Designing a minibinder against an MqsA family antitoxin

The target is a type II toxin-antitoxin system MqsA family antitoxin from Gammaproteobacteria.

Target sequence: MKCVICKTGDLQSQTVSVNLERQGALLVVQNVPARVCDSCGERYFEDDVAQQLLDTTQHTLQPGVSLDIRQYQKVA

Starting binder sequence: MSEEEREKLEEMILLRQLLNQLMIEMLSLLFSGDDKKYIKIKLKKFKIKKKKIEEYLDELGDEEFKERLEKRFEKIDELYKEVEEKLNN

Co-folded model of the target and the binder:
Amino acid sequence: MKCVICKTGDLQSQTVSVNLERQGALLVVQNVPARVCDSCGERYFEDDVAQQLLDTTQHTLQPGVSLDIRQYQKVA
Amino acid sequence: MSEEEREKLEEMILLRQLLNQLMIEMLSLLFSGDDKKYIKIKLKKFKIKKKKIEEYLDELGDEEFKERLEKRFEKIDELYKEVEEKLNN
């Protein structure tokens, strides 16, 4: 399946880390399923994955959290 | 289903998933502790990518699909404005 951004690379299924930083705080969601272009590195996320990431970041934005590392967990 | 129809459907799915990545990129920038110069560089790259996606949607010519993506574009635009506000503070 060809990347629609660079139109050269092929999409490869893999897991990625989504990293979010703020003044001395770090939120990391590991093992997020994605498709990644092997030429330009563009990442493609399915709707349920993206929604879960958005939900996670909204709940994690509390003041005072210095480091928050989570694993992506598919909701059944 | 013809080969052309299959290819168009795949492109539509990929475009939707790219919008998901754009939303995540904006969230990453919103929470970033990076200096303002670096954030501005990332916003410039984001705008170029968003424009490429919009041009691709126009080339597909599917107004119903484009309409279904409006909420995603609205969310992306909201996040972009929040990142811009962060830069001005």
């Amino acid at each position: 399946m060809k990347c629609v951004i660079c139109k050269t690379g092929d999409l490869q299924s893999q897991t990625v880390s989504v990293n979010l930083e703020r003044q001395g705080a770090l939120l990391v969601v590991q093992n997020v399923p994605a498709r990644v272009c092997d030429s330009c590195g563009e990442r493609y996320f399915e709707d349920d994955v993206a929604q879960q990431l958005l939900d996670t970041t909204q709940h994690t934005l509390q003041p005072g959290v210095s480091l928050d590392i989570r694993q992506y967990q598919k909701v059944a | 289903m013809s080969e052309e129809e299959r290819e168009k459907l795949e492109e539509m799915i990929l475009l939707r998933q790219l919008l998901n990545q754009l939303m995540i990129e904006m969230l990453s920038l919103l929470f970033s502790g990076d200096d303002k110069k670096y954030i501005k560089i990332k916003l410039k790259k984001f705008k170029i990518k968003k424009k490429k996606i919009e041009e691709y949607l126009d080339e597909l010519g599917d107004e119903e699909f484009k309409e279904r993506l409006e909420k995603r574009f609205e969310k992306i635009d909201e996040l972009y404005k929040e990142v811009e506000e962060k830069l001005n503070n």

All structures and binding effects described here are predicted by computation, and none has been measured in a laboratory.

1. The first candidate carries Q17G in helix 1 of the starting binder, which serves as the incumbent. Q17 hydrogen-bonds to the target's R35 and lies against its Y44, F45 and E46. Predicted affinity decreases. G17 makes only a backbone-to-backbone hydrogen bond with target F45, which probably cannot replace the side chain's reach. Glycine also tends to destabilize helices.

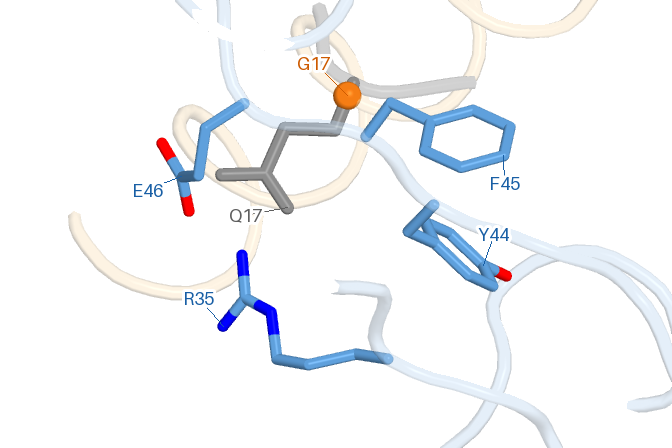
Q17G near target R35, Y44, F45 and E46, with the old side chain in gray, the new in orange and target residues in blue. In every panel, a dashed line is a polar contact in that particular model; the description keeps to bonds found in a majority of the models.

2. Q21H, one turn along the helix, replaces a glutamine resting on target R43 and F45. Predicted affinity is essentially unchanged, and the incumbent stays. Histidine keeps those contacts and adds hydrogen bonds to target E42 and the backbone of R43. Burying polar groups means stripping water from them, which may cancel the benefit.

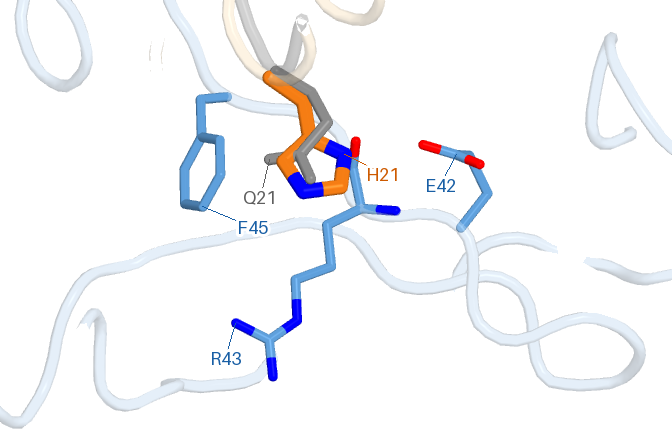
Q21H beside target E42, R43 and F45.

3. L14A shortens a helix 1 leucine that sits against the target's M1, V4, L11 and Y44. The candidate outperforms the incumbent in silico by a wide margin and replaces it. A14 touches only M1 and Y44, and binder E11 takes over from E10 in contacting M1. Leucine may have crowded this patch, with alanine letting the helix settle more comfortably.

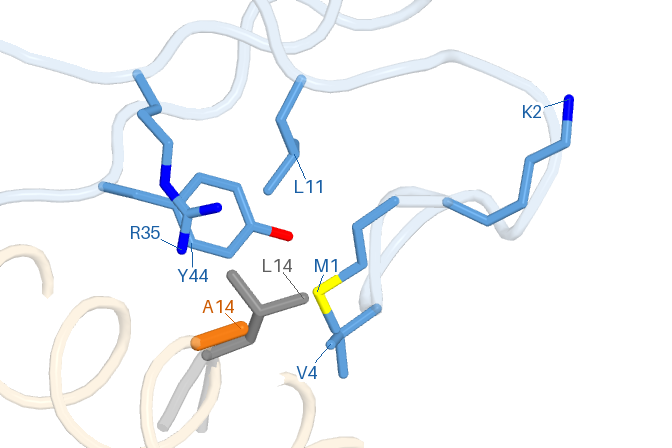
L14A among target M1, K2, V4, L11, R35 and Y44.

4. Q21H is now tried alongside A14, where the glutamine still contacts target R43 and F45. The candidate is level with the incumbent by the score and is not kept. The hydrogen bonds to target E42 and the R43 backbone reappear, again with no apparent net return.

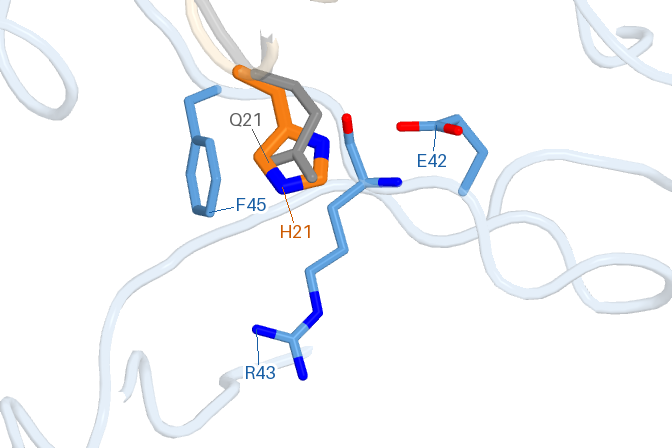
Q21H with target E42, R43 and F45.

5. E10D shortens an acidic side chain in helix 1 that only grazes target M1. The mutation is expected neither to help nor to hurt, so E10 remains. Aspartate sits more fully against M1, but this contact at the target's chain end seems to matter little.

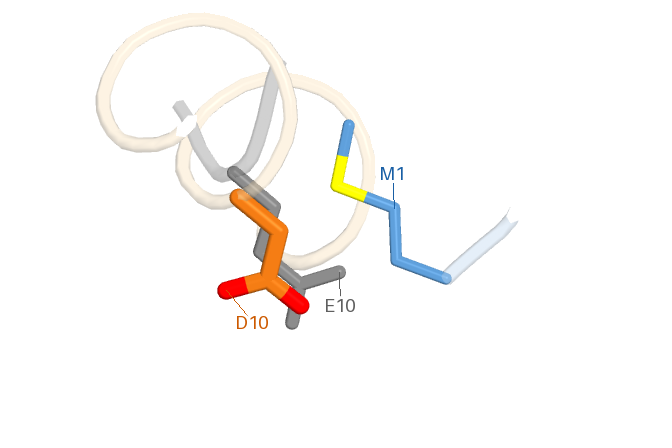
E10D next to target M1.

6. This candidate combines Q17A, S32R and K49F. Q17 hydrogen-bonds to target R35 and the F45 backbone while touching Y44, F45 and E46. S32, in the loop after helix 1, brushes target E21, and K49 in helix 2 contacts target I5 and forms a salt bridge with E42. Predicted affinity falls sharply. The binder can no longer be placed reliably on the target, so new contacts cannot be described. Losing the polar side chains at 17 and 49 is a plausible cause, though no mutation can be singled out.

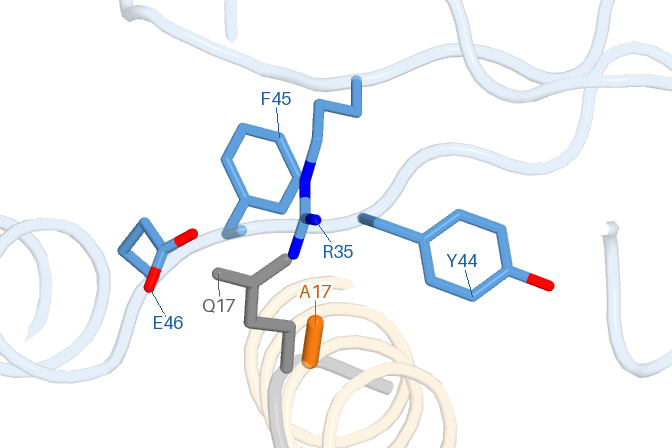
Q17A near target R35, Y44, F45 and E46.

7. F31K replaces a phenylalanine at the end of helix 1 that leans on target R22. Predicted affinity increases, and the candidate becomes the incumbent. K31 makes a backbone-to-backbone hydrogen bond with target Q23. Its binder neighbors also engage target E21: S28 hydrogen-bonds to the backbone, S32 makes contact, and Y38 adds a hydrogen bond. A flexible lysine may let this end of the binder fit the target more closely than a rigid ring does.

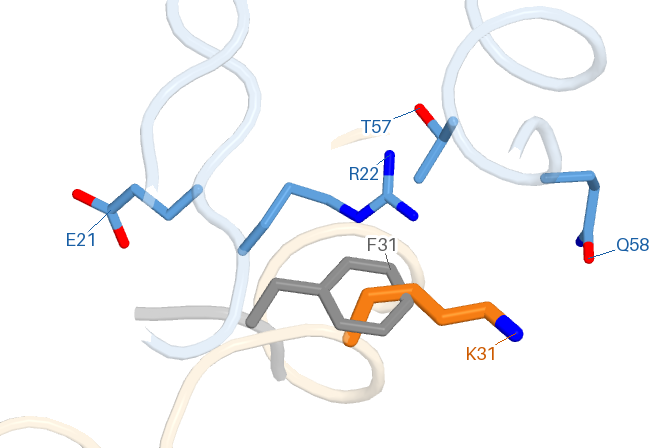
F31K near target E21, R22, T57 and Q58.

8. E11D, Q21E and E59Q are made together. In helix 1, E11 touches target M1 and Q21 lies on target R43 and F45, while E59 in helix 2 pairs with target K7. The candidate is far inferior by the score. D11 hardly reaches M1, Q59 loses the salt bridge, and the binder's new E21 pairs with R43 but approaches the like-charged E42. Binder K31 also nears the positive target R22, and contacts from binder I24, L27 and S28 are lost. Repulsion and the broken ion pair may both contribute.

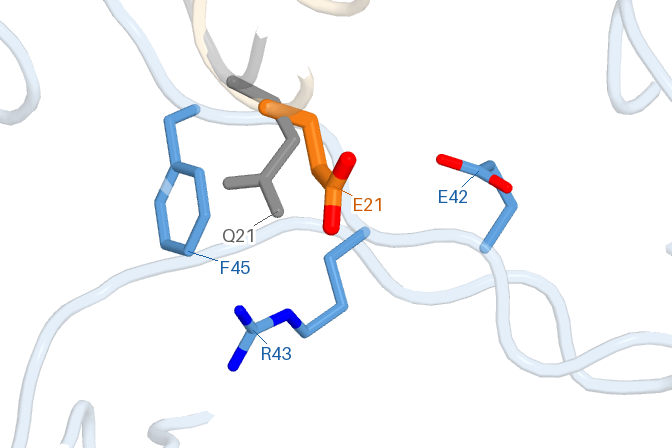
Q21E beside target E42, R43 and F45.

9. Q21H is tested on the incumbent carrying A14 and K31, again replacing the glutamine against target R43 and F45. It underperforms in silico. Histidine makes its usual hydrogen bonds to target E42 and the R43 backbone, but binder K49 loses contact with target I5. That shift may account for the decline, suggesting that histidine's effect depends on the surrounding binder.

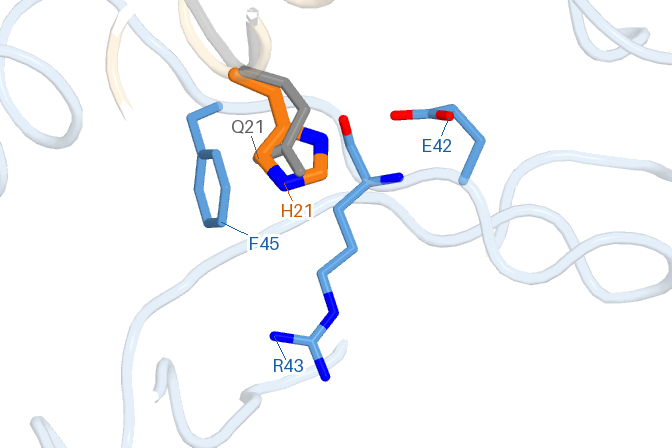
Q21H and target residues E42, R43 and F45.

10. Q17G is applied to the same incumbent, removing the side chain that bonds to target R35 and touches Y44, F45 and E46. Predicted affinity is lower. Glycine is again left with a backbone hydrogen bond to F45. Binder N20 gains contact with F45, but S32 and Y38 lose their contact and hydrogen bond with target E21, and L27 leaves target T57. Q17 may therefore help position the whole helix.

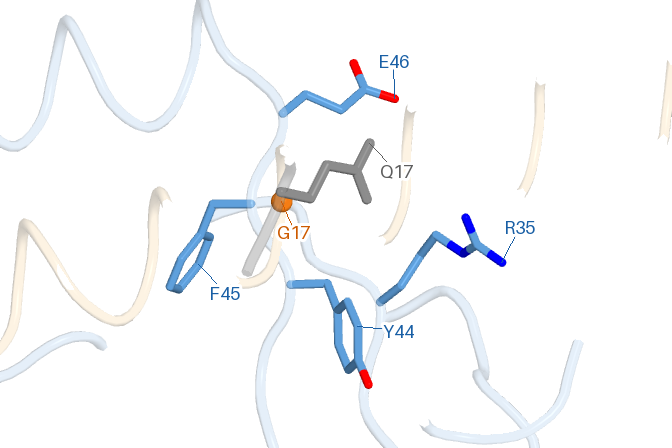
Q17G with target R35, Y44, F45 and E46.

11. L15M, Q21N and K31E all fall in helix 1. L15 touches target V4, Q21 contacts target R43 and F45, and K31 bonds through its backbone to target Q23. The combination is expected to hurt. M15 keeps V4, and N21 makes the same hydrogen bonds as histidine. E31 trades the Q23 bond for contact with target E21 and R22. Binder G33 gains a backbone hydrogen bond to E21, but S32 and Y38 let go of it. An acid beside that glutamate may be unfavorable, although its effect is not isolated.

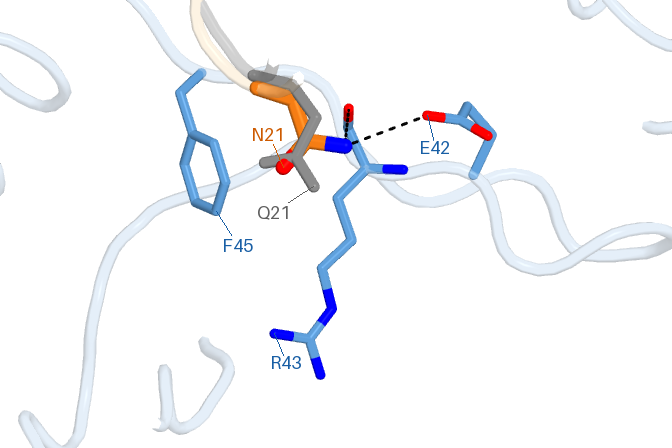
Q21N beside target E42, R43 and F45.

12. The next candidate makes E11V, M23V and I24F in helix 1. E11 touches target M1, M23 skims target L54, and I24 nestles among target F45, A50, L53 and L54. Predicted affinity is much lower. V11 keeps M1 and V23 rests against L54, but F24 loses F45. Binder L27 leaves L54, and the hydrogen bonds from S28 and Y38 to target E21 disappear. The ring may be too bulky for this hydrophobic patch, though the valines, which favor helices less, could share the blame.

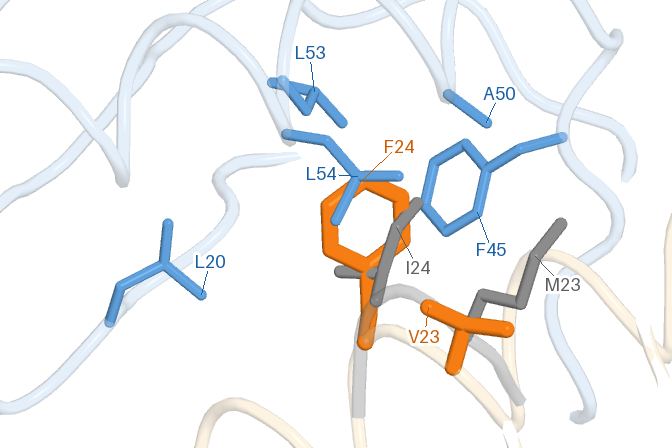
I24F and M23V near target L20, F45, A50, L53 and L54.

13. L15Q, E25R and K52E alter both helix 1 and helix 2. L15 contacts target V4, E25 sits near the like-charged target E42, and K52 lies along target I5. The candidate underperforms badly in silico, and no trustworthy binding arrangement emerges. Any relief of repulsion at position 25 may be outweighed by placing glutamine and glutamate against the nonpolar V4 and I5, but the individual effects are unknown.

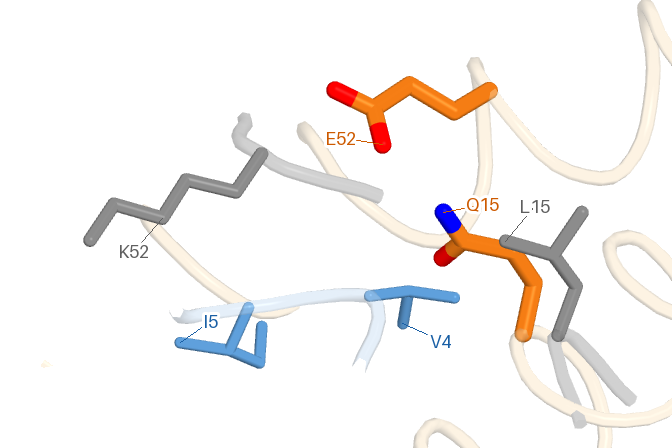
L15Q and K52E near target V4 and I5.

14. Q21H is combined with L27A and K45I. Q21 contacts target R43 and F45, and L27 in helix 1 meets L54, T57 and Q58 on a target helix. K45 in helix 2 makes no lasting contact with the target. The candidate is superior by the score, and all three mutations pass into the new incumbent. H21 bonds to target E42 and the R43 backbone, A27 touches only T57, and I45 stays clear of the target. Binder Q17 gains a backbone bond to F45, and E25 no longer lies close to E42. Since Q21H alone lowers predicted affinity in this background, the gain presumably needs L27A, K45I or both. Less bulk at position 27 may ease the fit.

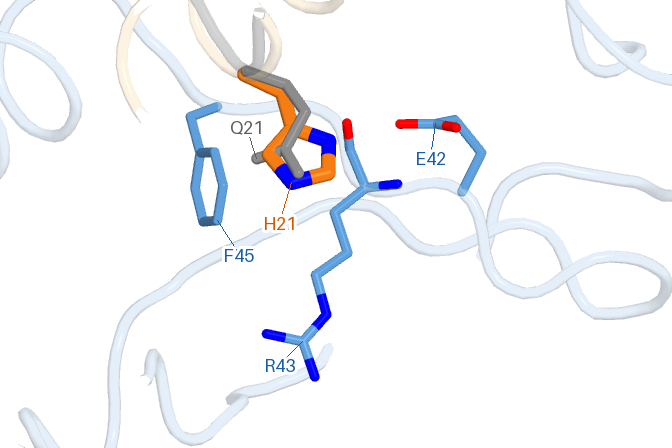
Q21H shown with target E42, R43 and F45.

15. A14R, R16Q and K31F span helix 1. A14 touches target M1 and Y44, R16 forms a salt bridge with target D47, and K31 contacts target R22 and bonds to the Q23 backbone. Predicted affinity decreases steeply. R14 spreads across target M1, K2, V4, L11 and Y44 and bonds to the K2 backbone, while Q16 loses D47. F31 keeps the lysine's contacts and adds target T57 and Q58. Restored bulk at 14 and 31 and the missing salt bridge are all plausible costs.

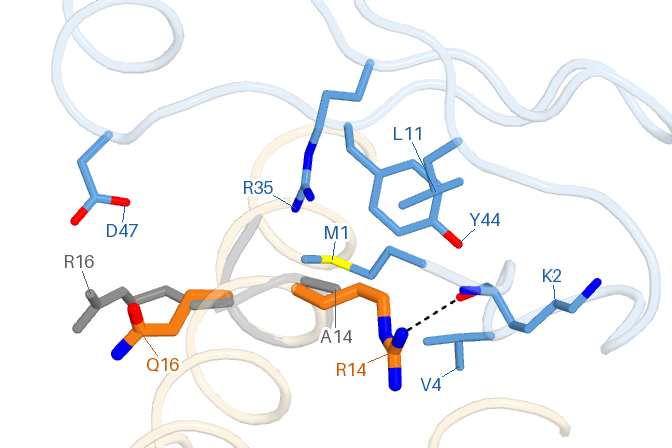
A14R and R16Q with target M1, K2, V4, L11, R35, Y44 and D47.

16. K31Y alone replaces the lysine that touches target R22 and bonds to the Q23 backbone. The candidate is inferior by the score. Tyrosine retains the backbone bond but loses R22. Binder S28 leaves target L20, while binder N20 gains target F45. As with phenylalanine, an aromatic ring seems to suit this helix end less well than lysine, and the Q23 bond alone cannot explain the preference.

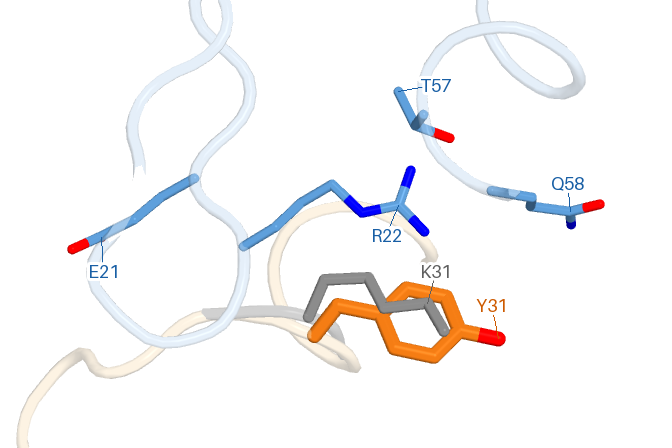
K31Y near target E21, R22, T57 and Q58.

17. E10R reverses the charge of a helix 1 residue in marginal contact with target M1. Predicted affinity holds about steady, and the incumbent is retained. Arginine likewise only skims M1, so the position probably lies too far out for its charge to matter.

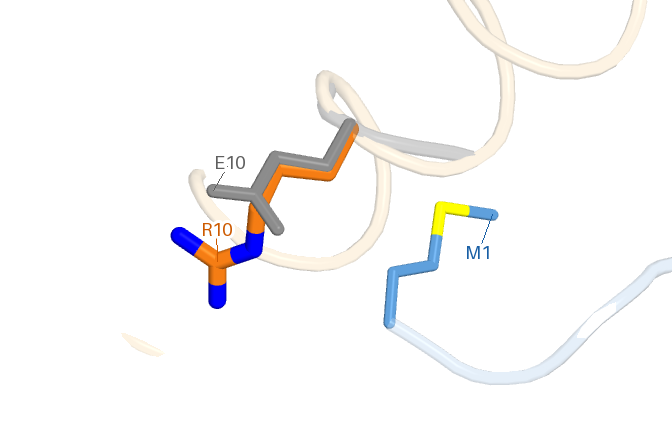
E10R next to target M1.

18. L18A and N20G in helix 1 accompany K52R in helix 2. L18 contacts target V4, I5, E42 and Y44. N20 hydrogen-bonds to target D47 and the F45 backbone and touches A50, while K52 lies against target I5 and bonds to its backbone. The candidate performs about as well as the incumbent in silico and is not adopted. A18 and R52 only touch I5, G20 disengages, and binder Q17 and I24 lose some contacts. Binder A14 now reaches target V4, but the contacts do not explain why so much loss is tolerated.

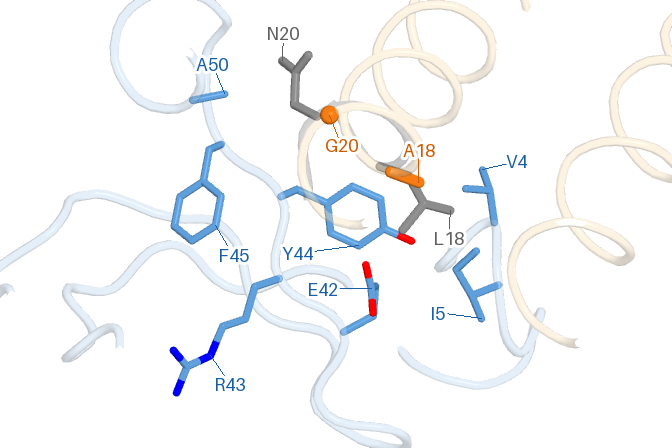
L18A and N20G among target V4, I5, E42, R43, Y44, F45 and A50.

The best design overall is candidate 14, carrying L14A, Q21H, L27A, F31K and K45I. Its predicted affinity is far higher than that of the starting binder, and its interface is modelled with confidence.

Final binder sequence: MSEEEREKLEEMIALRQLLNHLMIEMASLLKSGDDKKYIKIKLKIFKIKKKKIEEYLDELGDEEFKERLEKRFEKIDELYKEVEEKLNN

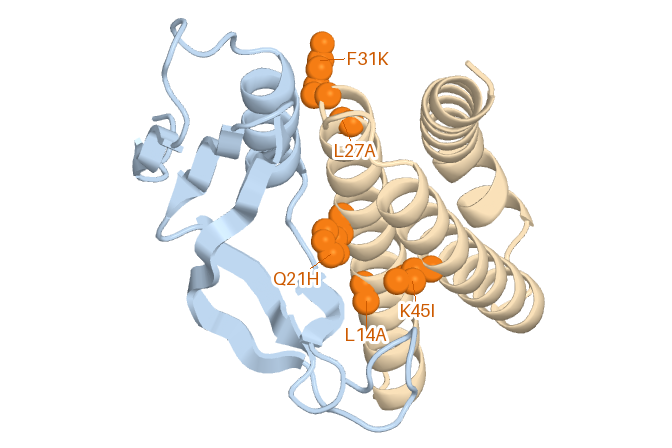
The whole final complex, with the target in pale blue, the binder in pale orange and side chains that differ from the start as orange spheres.

The predictions favor a binder whose first helix lies along the target without crowding it. The clearest preferences are alanine at binder position 14, facing target M1 and Y44; glutamine at 17, reaching target R35 and Y44 through E46; and lysine at 31, with binder S28, S32 and Y38 engaging target E21. H21 and A27 are favored only as part of their combination with I45.

Evidence from combined mutations, which is less certain, supports keeping binder I24 in the hydrophobic patch of target F45, A50, L53 and L54, and a nonpolar residue at 15 against target V4. It also supports positive side chains at binder 16 and 49, opposite target D47 and E42, and at 52, along target I5. Binder position 10 accepts either charge, and L18 and N20 may matter less than their contacts suggest.

The predictions disfavor glycine at binder position 17, leucine at 14 and aromatic rings at 31. More tentatively, they disfavor arginine at 14, phenylalanine at 24, and acids at 21 or 31, near the target's glutamates. Against this target, a comfortable fit appears to count for more than added contacts.